Client: The target is a bacterial HicA-family toxin from an addiction module. Its sequence is: MPLSGKDMRKLFLEVGYEIDSGGGKGSHWKLKKSGCPTAIVPNHKTLKPGTEHSLKKLLKAAGGKTK

The starting binder is this nanobody: QVQLVETGGGLVQAGGSLRLSCAASGRSLSRFSVAWFRQAPGTEREFVALITVRGTTDYADSVKGRFVISRDNDKNMAYLQMNSLKSEDTAIYYCGAVYRARNVNLRDEDMYDYWGQGTQVTVSS

Predicted structure:
């Protein structure tokens, strides 16, 4: 089941990313975590499959670097 | 994972006061912005007040001067002190939280990832 952009944003925040910009009517959130690549998350109701796949890979790699 | 539970709602006469509490568990609220929203039947959820990680507050025009939002990070609580209550304040009040964020519109309900179940406030005339 495809995630929304807000769902994906929440997952990144749960592993220590924080919102650097975006929200409201903007098209993307820019998320940052020290030592990890910047995550650009579209503000869409349903993420495109390729975008979701790429972000999930980044999320997985970043989740092990907290703490 | 943050769980939020609102308490303190009830029935109060116009002109009276209530204090709502938002208790958090799972993670410390110290790194979260917290907001109160309210929703009356047949309406959209309305922004009431917010308090940022740094303690900066903001209020909807309809509640300025009557409501005070605060937080106690040691107790993992946020509060909404509601004074001079009016019948138009009758609603279900929800607390919401989002991990600290920059350059965003915190009055937008879509910014908040965690919500409590709500507590009813009823102001009788």
């Amino acid at each position: 089941m495809p995630l929304s952009g807000k769902d994906m944003r929440k997952l990144f925040l749960e592993v220590g990313y924080e919102i650097d910009s975006g929200g409201g009517k903007g098209s993307h959130w820019k998320l940052k975590k020290s030592g990890c690549p910047t995550a650009i998350v579209p503000n869409h109701k349903t993420l495109k499959p390729g975008t979701e796949h790429s972000l999930k890979k980044l999320l997985k790699a970043a989740g092990g670097k907290t703490k | 994972q943050v769980q939020l539970v609102e308490t303190g709602g009830g029935l109060v006469q116009a002109g009276g006061s209530l204090r709502l509490s938002c208790a958090a568990s799972g993670r410390s609220l110290s790194r979260f912005s917290v907001a109160w929203f309210r929703q009356a039947p047949g309406t959209e959820r309305e922004f009431v007040a917010l308090i940022t990680v740094r303690g900066t507050t903001d209020y909807a025009d309809s509640v300025k001067g009557r409501f005070v939002i605060s937080r106690d990070n040691d107790k993992n609580m946020a509060y909404l002190q509601m004074n001079s209550l009016k019948s138009e304040d009758t609603a279900i009040y929800y607390c919401g939280a989002v991990y600290r964020a920059r350059n965003v519109n915190l009055r937008d309900e879509d910014m908040y990832d965690y919500w409590g179940q709500g507590t009813q406030v009823t102001v009788s005339s």

Where is the site?

Consultant: It spans a helical stretch of the target (Lys6, Arg9, Lys10, Leu13, Glu14), strand residues Glu18 to Ser21 and Trp29, and nearby loops. The binder meets it through CDR3. Numbering is sequential along each chain, with no antibody scheme. All structures and effects on binding here are computed predictions, not measurements.

Client: Would serine in place of Arg100, glutamine in place of Arg102 and leucine in place of Tyr114 be a step backward for this binder?

Consultant: Yes, predicted binding worsens. These CDR3 arginines form salt bridges with the target's Glu18 and Asp20, respectively, while Tyr114 rests against target Lys10 and hydrogen-bonds to Glu14. The variant has no reliable pose. Losing charge complementarity is a plausible cause, though the substitutions can't be separated.

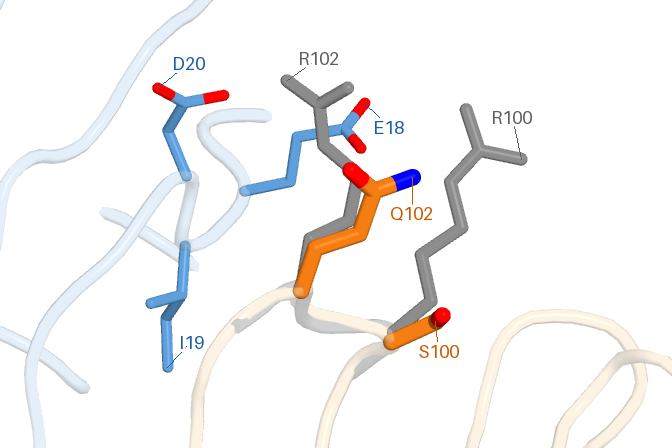
Glutamine in place of Arg102 and serine in place of Arg100, overlaid on the earlier pose, with old side chains gray, new ones orange, and target Glu18, Ile19 and Asp20 blue. These views use one predicted model apiece and draw its polar contacts as dashes; the discussion ignores those that don't recur across predictions.

Client: Is binding preserved with lysine in place of Tyr99, glutamine in place of Asp110 and glutamate in place of Met111?

Consultant: No, it's predicted to fall. Tyr99 lies against the target's Glu18, and the backbones of Asp110 and Met111 both hydrogen-bond to target Arg9. New side chains could in principle keep backbone bonds, but the variant's placement is too uncertain to tell.

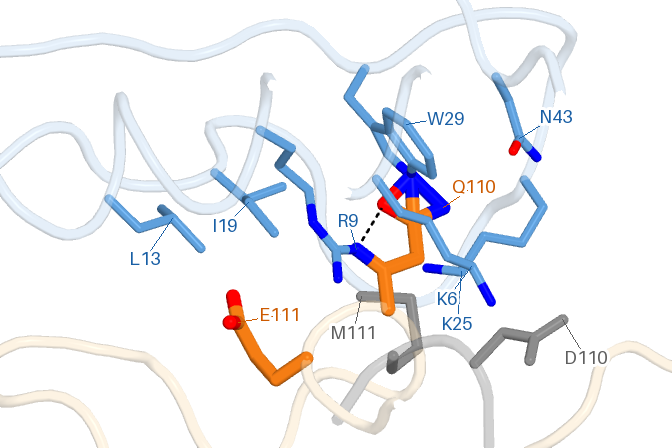
Glutamine in place of Asp110 and glutamate in place of Met111, near target Lys6, Arg9 and Trp29.

Client: I'm curious whether lysine in place of Glu109 and arginine in place of Asp110 leave the target bound more firmly.

Consultant: No, less firmly, by prediction. Glu109 grazes the target's Lys6, to which the Asp110 backbone bonds. No dependable pose emerges, perhaps because two acids become bases beside an already positive helix.

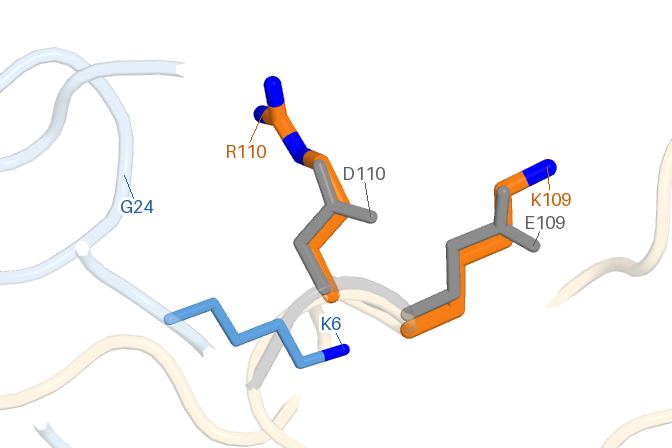
Lysine in place of Glu109 and arginine in place of Asp110, near target Lys6 and Gly24.

Client: Would tryptophan in place of Arg102, aspartate in place of Tyr112 and arginine in place of Tyr114 compromise the binder's hold?

Consultant: Yes, the predicted hold weakens. This step removes the arginine paired with target Asp20 and the tyrosine bonded to target Glu14, while Tyr112 uses its backbone to reach target Lys6. The new contacts are uncertain, so no single substitution takes the blame.

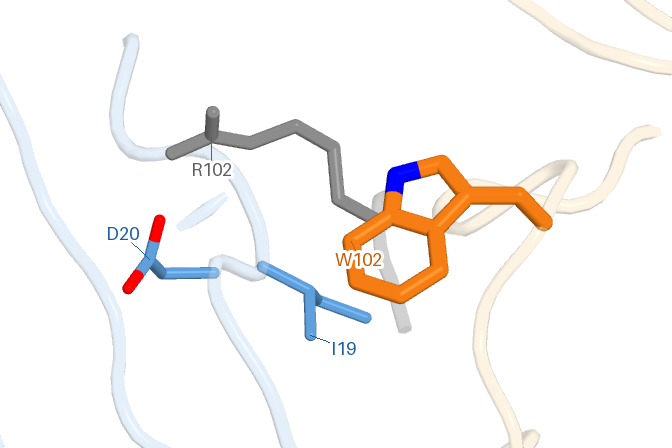
Tryptophan in place of Arg102, overlaid on the earlier pose, with target Ile19 and Asp20.

Client: Would phenylalanine in place of Arg27 and tyrosine in place of Asp113 set the binder back?

Consultant: Yes, modelled binding worsens. Arg27, in CDR1, only brushes the target's Leu13, whereas Asp113 forms a salt bridge with target Arg9, which tyrosine cannot reproduce. The variant can't be placed with confidence, and the starting sequence remains the working design.

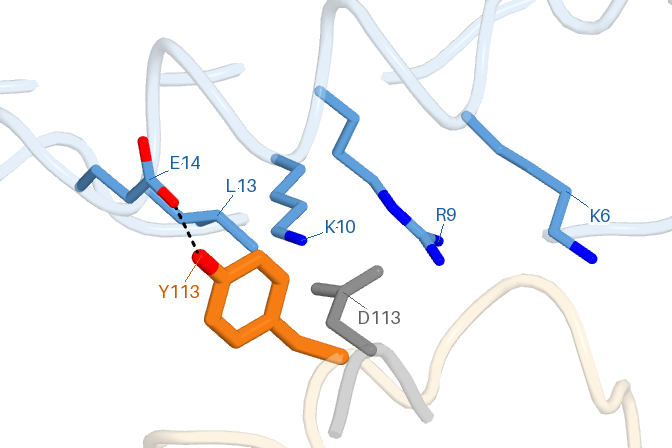
Tyrosine in place of Asp113, near target Arg9 and Lys10.

Client: Is binding preserved with isoleucine in place of Val98 and leucine in place of Met111?

Consultant: Preserved and greatly improved, in the prediction, so both enter the working design. Val98 grazes the target's Leu13, and isoleucine also lightly reaches target Arg9 and Ile19. Leu111 keeps the backbone bond to that arginine, though Asp110 loses its own. A better hydrophobic fit is possible, but these small contact changes don't explain so large a gain.

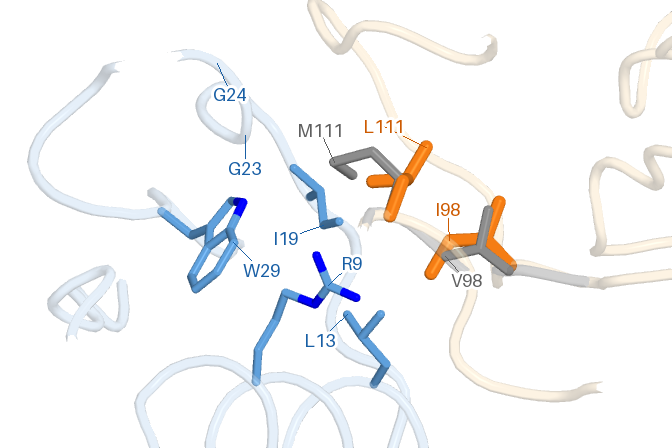
Isoleucine in place of Val98 and leucine in place of Met111, with target Arg9, Leu13, Ile19 and Trp29.

Client: I wonder whether lysine in place of Arg102 and methionine in place of Leu111 hold the target more firmly than the working design does.

Consultant: No, far less firmly, as computed. Lysine keeps the backbone-to-backbone bond with the target's Ile19 but, despite its charge, loses the salt bridge and packing with target Asp20. Arginine's longer reach and broad guanidinium group may matter. Methionine keeps the backbone bond to target Arg9, yet undoes part of the previous step, so either substitution could be responsible.

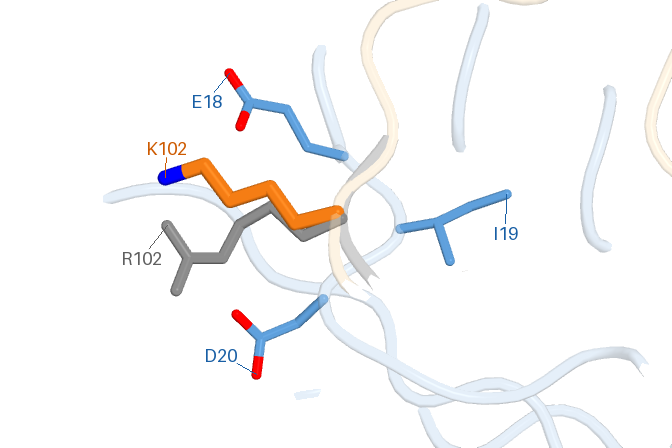
Lysine in place of Arg102, with target Glu18, Ile19 and Asp20.

Client: Would glutamate in place of Asp113 and phenylalanine in place of Tyr114 likely compromise the hold?

Consultant: Yes, it's expected to loosen. Glutamate keeps the salt bridge to the target's Arg9 and adds one to Lys10. Phenylalanine, lacking a hydroxyl, loses the bond to target Glu14 and only skims that lysine. Contacts also appear elsewhere, so added contacts alone don't guarantee a better prediction.

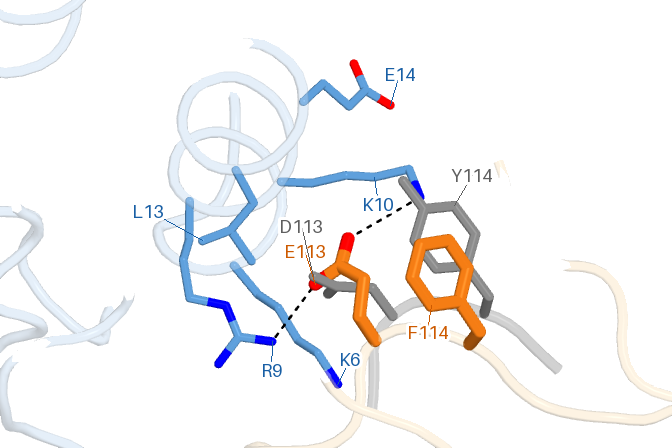
Glutamate in place of Asp113 and phenylalanine in place of Tyr114, with target Arg9, Lys10 and Glu14.

Client: Would aspartate in place of Arg31 and leucine in place of Arg102 be a step backward?

Consultant: Yes, predicted binding worsens sharply. Position 31, in CDR1, loses its faint contact with the target's Glu18, and Tyr99 stops packing there. Leucine merely brushes target Ile19, giving up both the backbone bond to it and the salt bridge to Asp20. This again suggests that the acidic strand suits arginine, though the step doesn't isolate it.

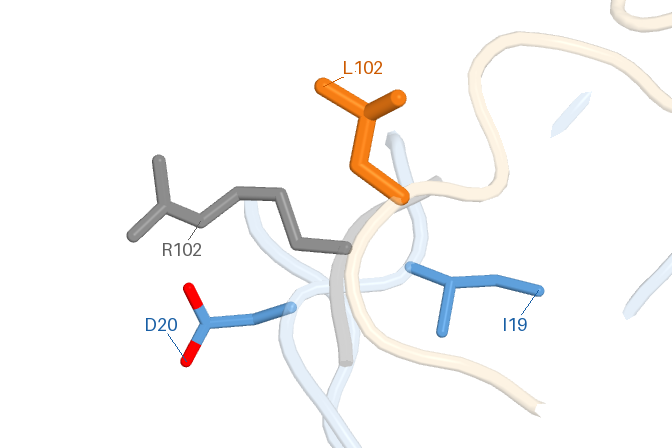
Leucine in place of Arg102, with target Ile19 and Asp20.

Client: Is binding preserved with glycine in place of Tyr99, alanine in place of Asp113 and tryptophan in place of Tyr114?

Consultant: Preserved and improved, as modelled, and all three are carried forward. Glycine gives up packing against the target's Leu13 and Glu18. Alanine trades the salt bridge with target Arg9 for a backbone bond to Lys10. Tryptophan loses the bond to target Glu14 but covers both Lys10 and Leu13, and its broader ring may offset those losses. Elsewhere, Ile98 settles against target Ile19, Arg102 adds a backbone bond to target Ser21, and Asp110 exchanges its backbone bond to target Lys6 for a salt bridge.

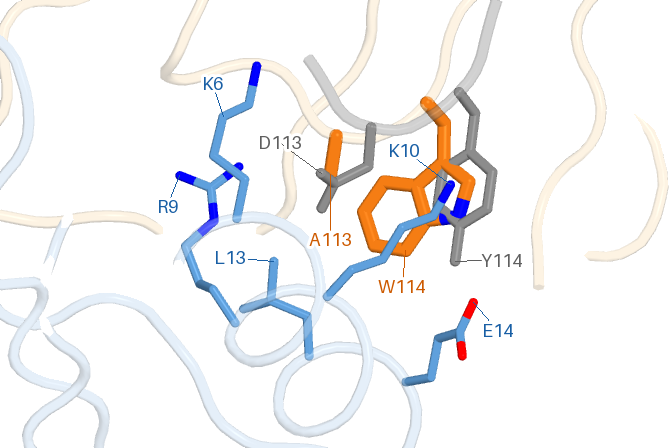
Alanine in place of Asp113 and tryptophan in place of Tyr114, with target Arg9, Lys10, Leu13 and Glu14.

Client: I'm curious whether threonine in place of Asp110 and phenylalanine in place of Leu111 give a firmer grip.

Consultant: No, the predicted grip is far weaker, with no trustworthy pose. In the working design, Asp110 pairs with the target's Lys6, and Leu111 now sits against target Trp29. Threonine removes the charge, and phenylalanine may be too bulky for that space.

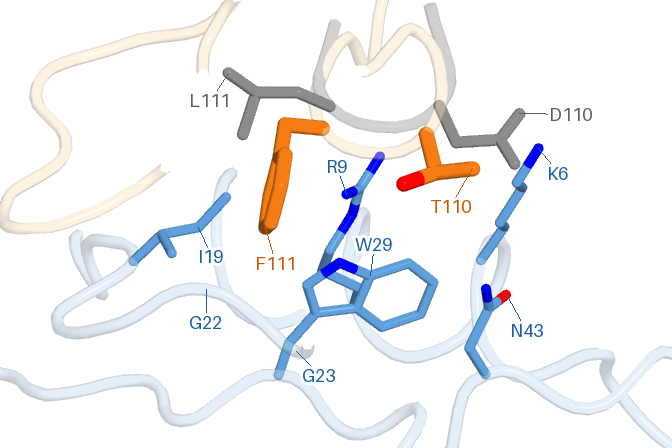
Threonine in place of Asp110 and phenylalanine in place of Leu111, near target Lys6, Arg9 and Trp29.

Client: Would isoleucine in place of Val53 and glycine in place of Asp108 compromise the hold?

Consultant: Unlikely; it's predicted to tighten, and both join the working design. Position 53, in CDR2, makes no lasting target contact before or after. Glycine drops Asp108's hydrogen bond to the backbone of target Gly24. Asp110 takes up that bond and leans on target Trp29, leaving its salt bridge with Lys6. Glycine's flexibility may let the loop resettle, but its share of the gain is unknown.

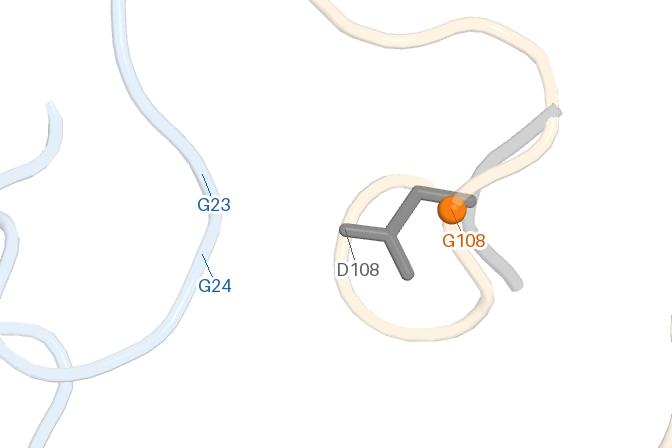
Glycine in place of Asp108, with target Gly23 and Gly24.

Client: Would serine in place of Arg100, glutamine in place of Leu111 and serine in place of Tyr112 be a setback?

Consultant: Yes, computed binding is much worse, and the pose becomes uncertain. Beforehand, Arg100 lies against the target's Glu18, Leu111 meets target Trp29, and Tyr112 grazes target Arg9. Polar glutamine probably suits that aromatic neighbour poorly, and the serines remove bulk that may support the loop.

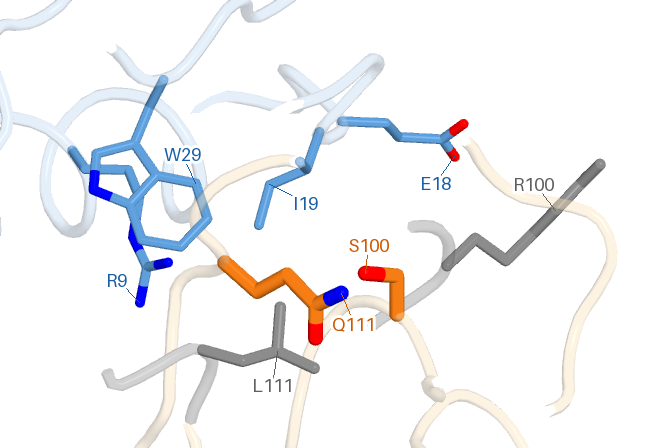
Serine in place of Arg100 and glutamine in place of Leu111, overlaid on the earlier pose, with target Glu18 and Trp29.

Client: Is binding preserved with methionine in place of Val104 and valine in place of Leu111?

Consultant: No, it's predicted to drop steeply. Methionine extends position 104's contact from the target's Ser21 to Ile19 and Gly22 as well. The shorter Val111 keeps its backbone bond to target Arg9 but loses Trp29, while Asp110 leaves target Gly24 and Trp29 for Lys6. Packing against that tryptophan may matter more than what methionine adds.

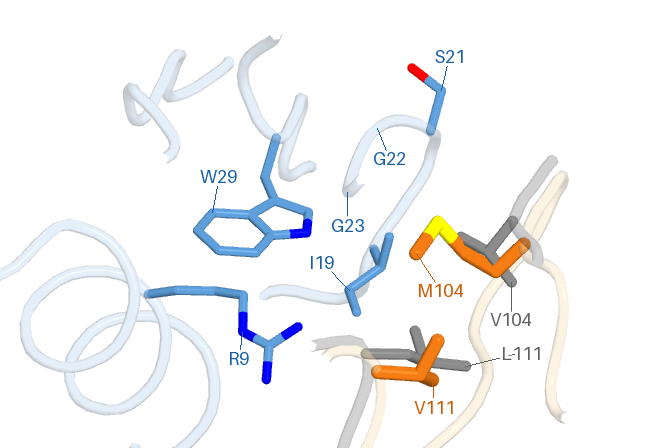
Methionine in place of Val104 and valine in place of Leu111, with target Ile19, Ser21, Gly22 and Trp29.

Client: I wonder whether isoleucine in place of Asn103, leucine in place of Val104 and phenylalanine in place of Tyr112 leave the target more firmly bound.

Consultant: No, far less firmly in the prediction, which offers no convincing pose. Asn103 and Val104 both rest on the target's Ser21, and Tyr112 only skims target Arg9. The asparagine also hydrogen-bonds to the backbone of target Asp20. Isoleucine's side chain can't, which may contribute.

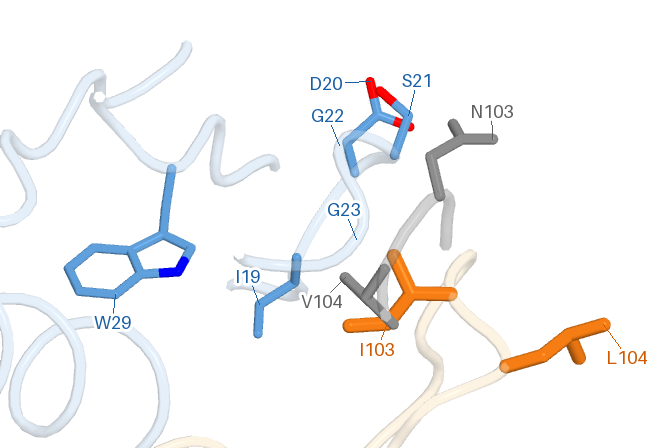
Isoleucine in place of Asn103 and leucine in place of Val104, near target Asp20 and Ser21.

Client: Would phenylalanine in place of Ser33, valine in place of Ile98 and tyrosine in place of Trp114 compromise the hold?

Consultant: Yes, severely, as modelled. Position 33, in CDR1, has no stable target contact either way. Valine only brushes the target's Ile19, where isoleucine packs, and tyrosine keeps target Lys10 but loses Leu13. Thinner coverage of this hydrophobic patch is a plausible cause, though Phe33 could act indirectly.

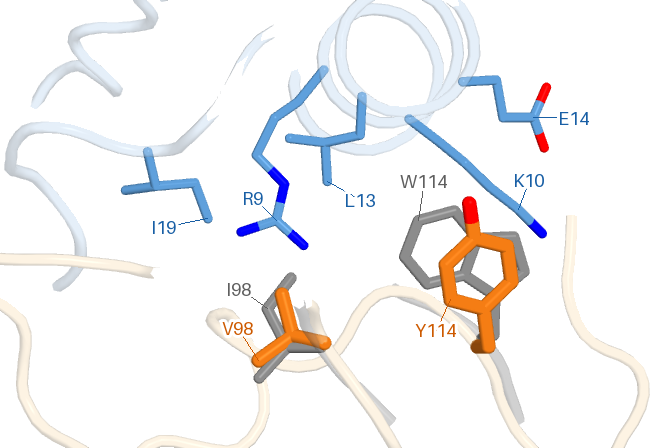
Valine in place of Ile98 and tyrosine in place of Trp114, with target Lys10, Leu13 and Ile19.

Client: Which design comes out best?

Consultant: The one carrying Ile53, Ile98, Gly99, Gly108, Leu111, Ala113 and Trp114. It has a confidently modelled interface and is predicted to bind far better than the start. Its sequence is: QVQLVETGGGLVQAGGSLRLSCAASGRSLSRFSVAWFRQAPGTEREFVALITIRGTTDYADSVKGRFVISRDNDKNMAYLQMNSLKSEDTAIYYCGAIGRARNVNLRGEDLYAWWGQGTQVTVSS

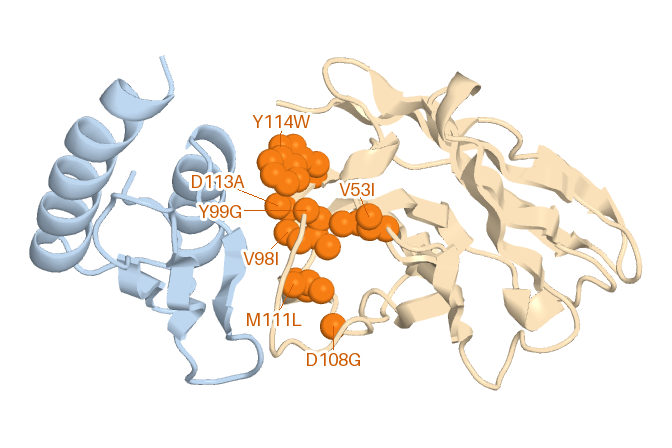
The final complex, with the target pale blue, the binder pale orange and side chains that differ from the start as orange spheres.

Client: So what does this target want from a binder?

Consultant: The predictions favor a CDR3 that meets the target's strand with polar groups: arginine at 102 for the Ile19 backbone and the Asp20 charge, supported by the binder's Arg100 and Asn103. They also favor well-sized hydrophobic side chains: Ile98 against target Ile19, Leu111 against target Trp29, and Trp114 across target Lys10 and Leu13. Aspartate suits binder position 110, where it reaches the target's Arg9, Gly24, Trp29 and Asn43.

The binder's Tyr99, Asp108 and Asp113 can be given up in the combinations described. Since every substitution comes with others, single positions remain inferences, but the predictions disfavor replacing Arg102, even with lysine, putting positive charges at 109 and 110, shrinking 98 and 114, or making 111 shorter, polar or aromatic.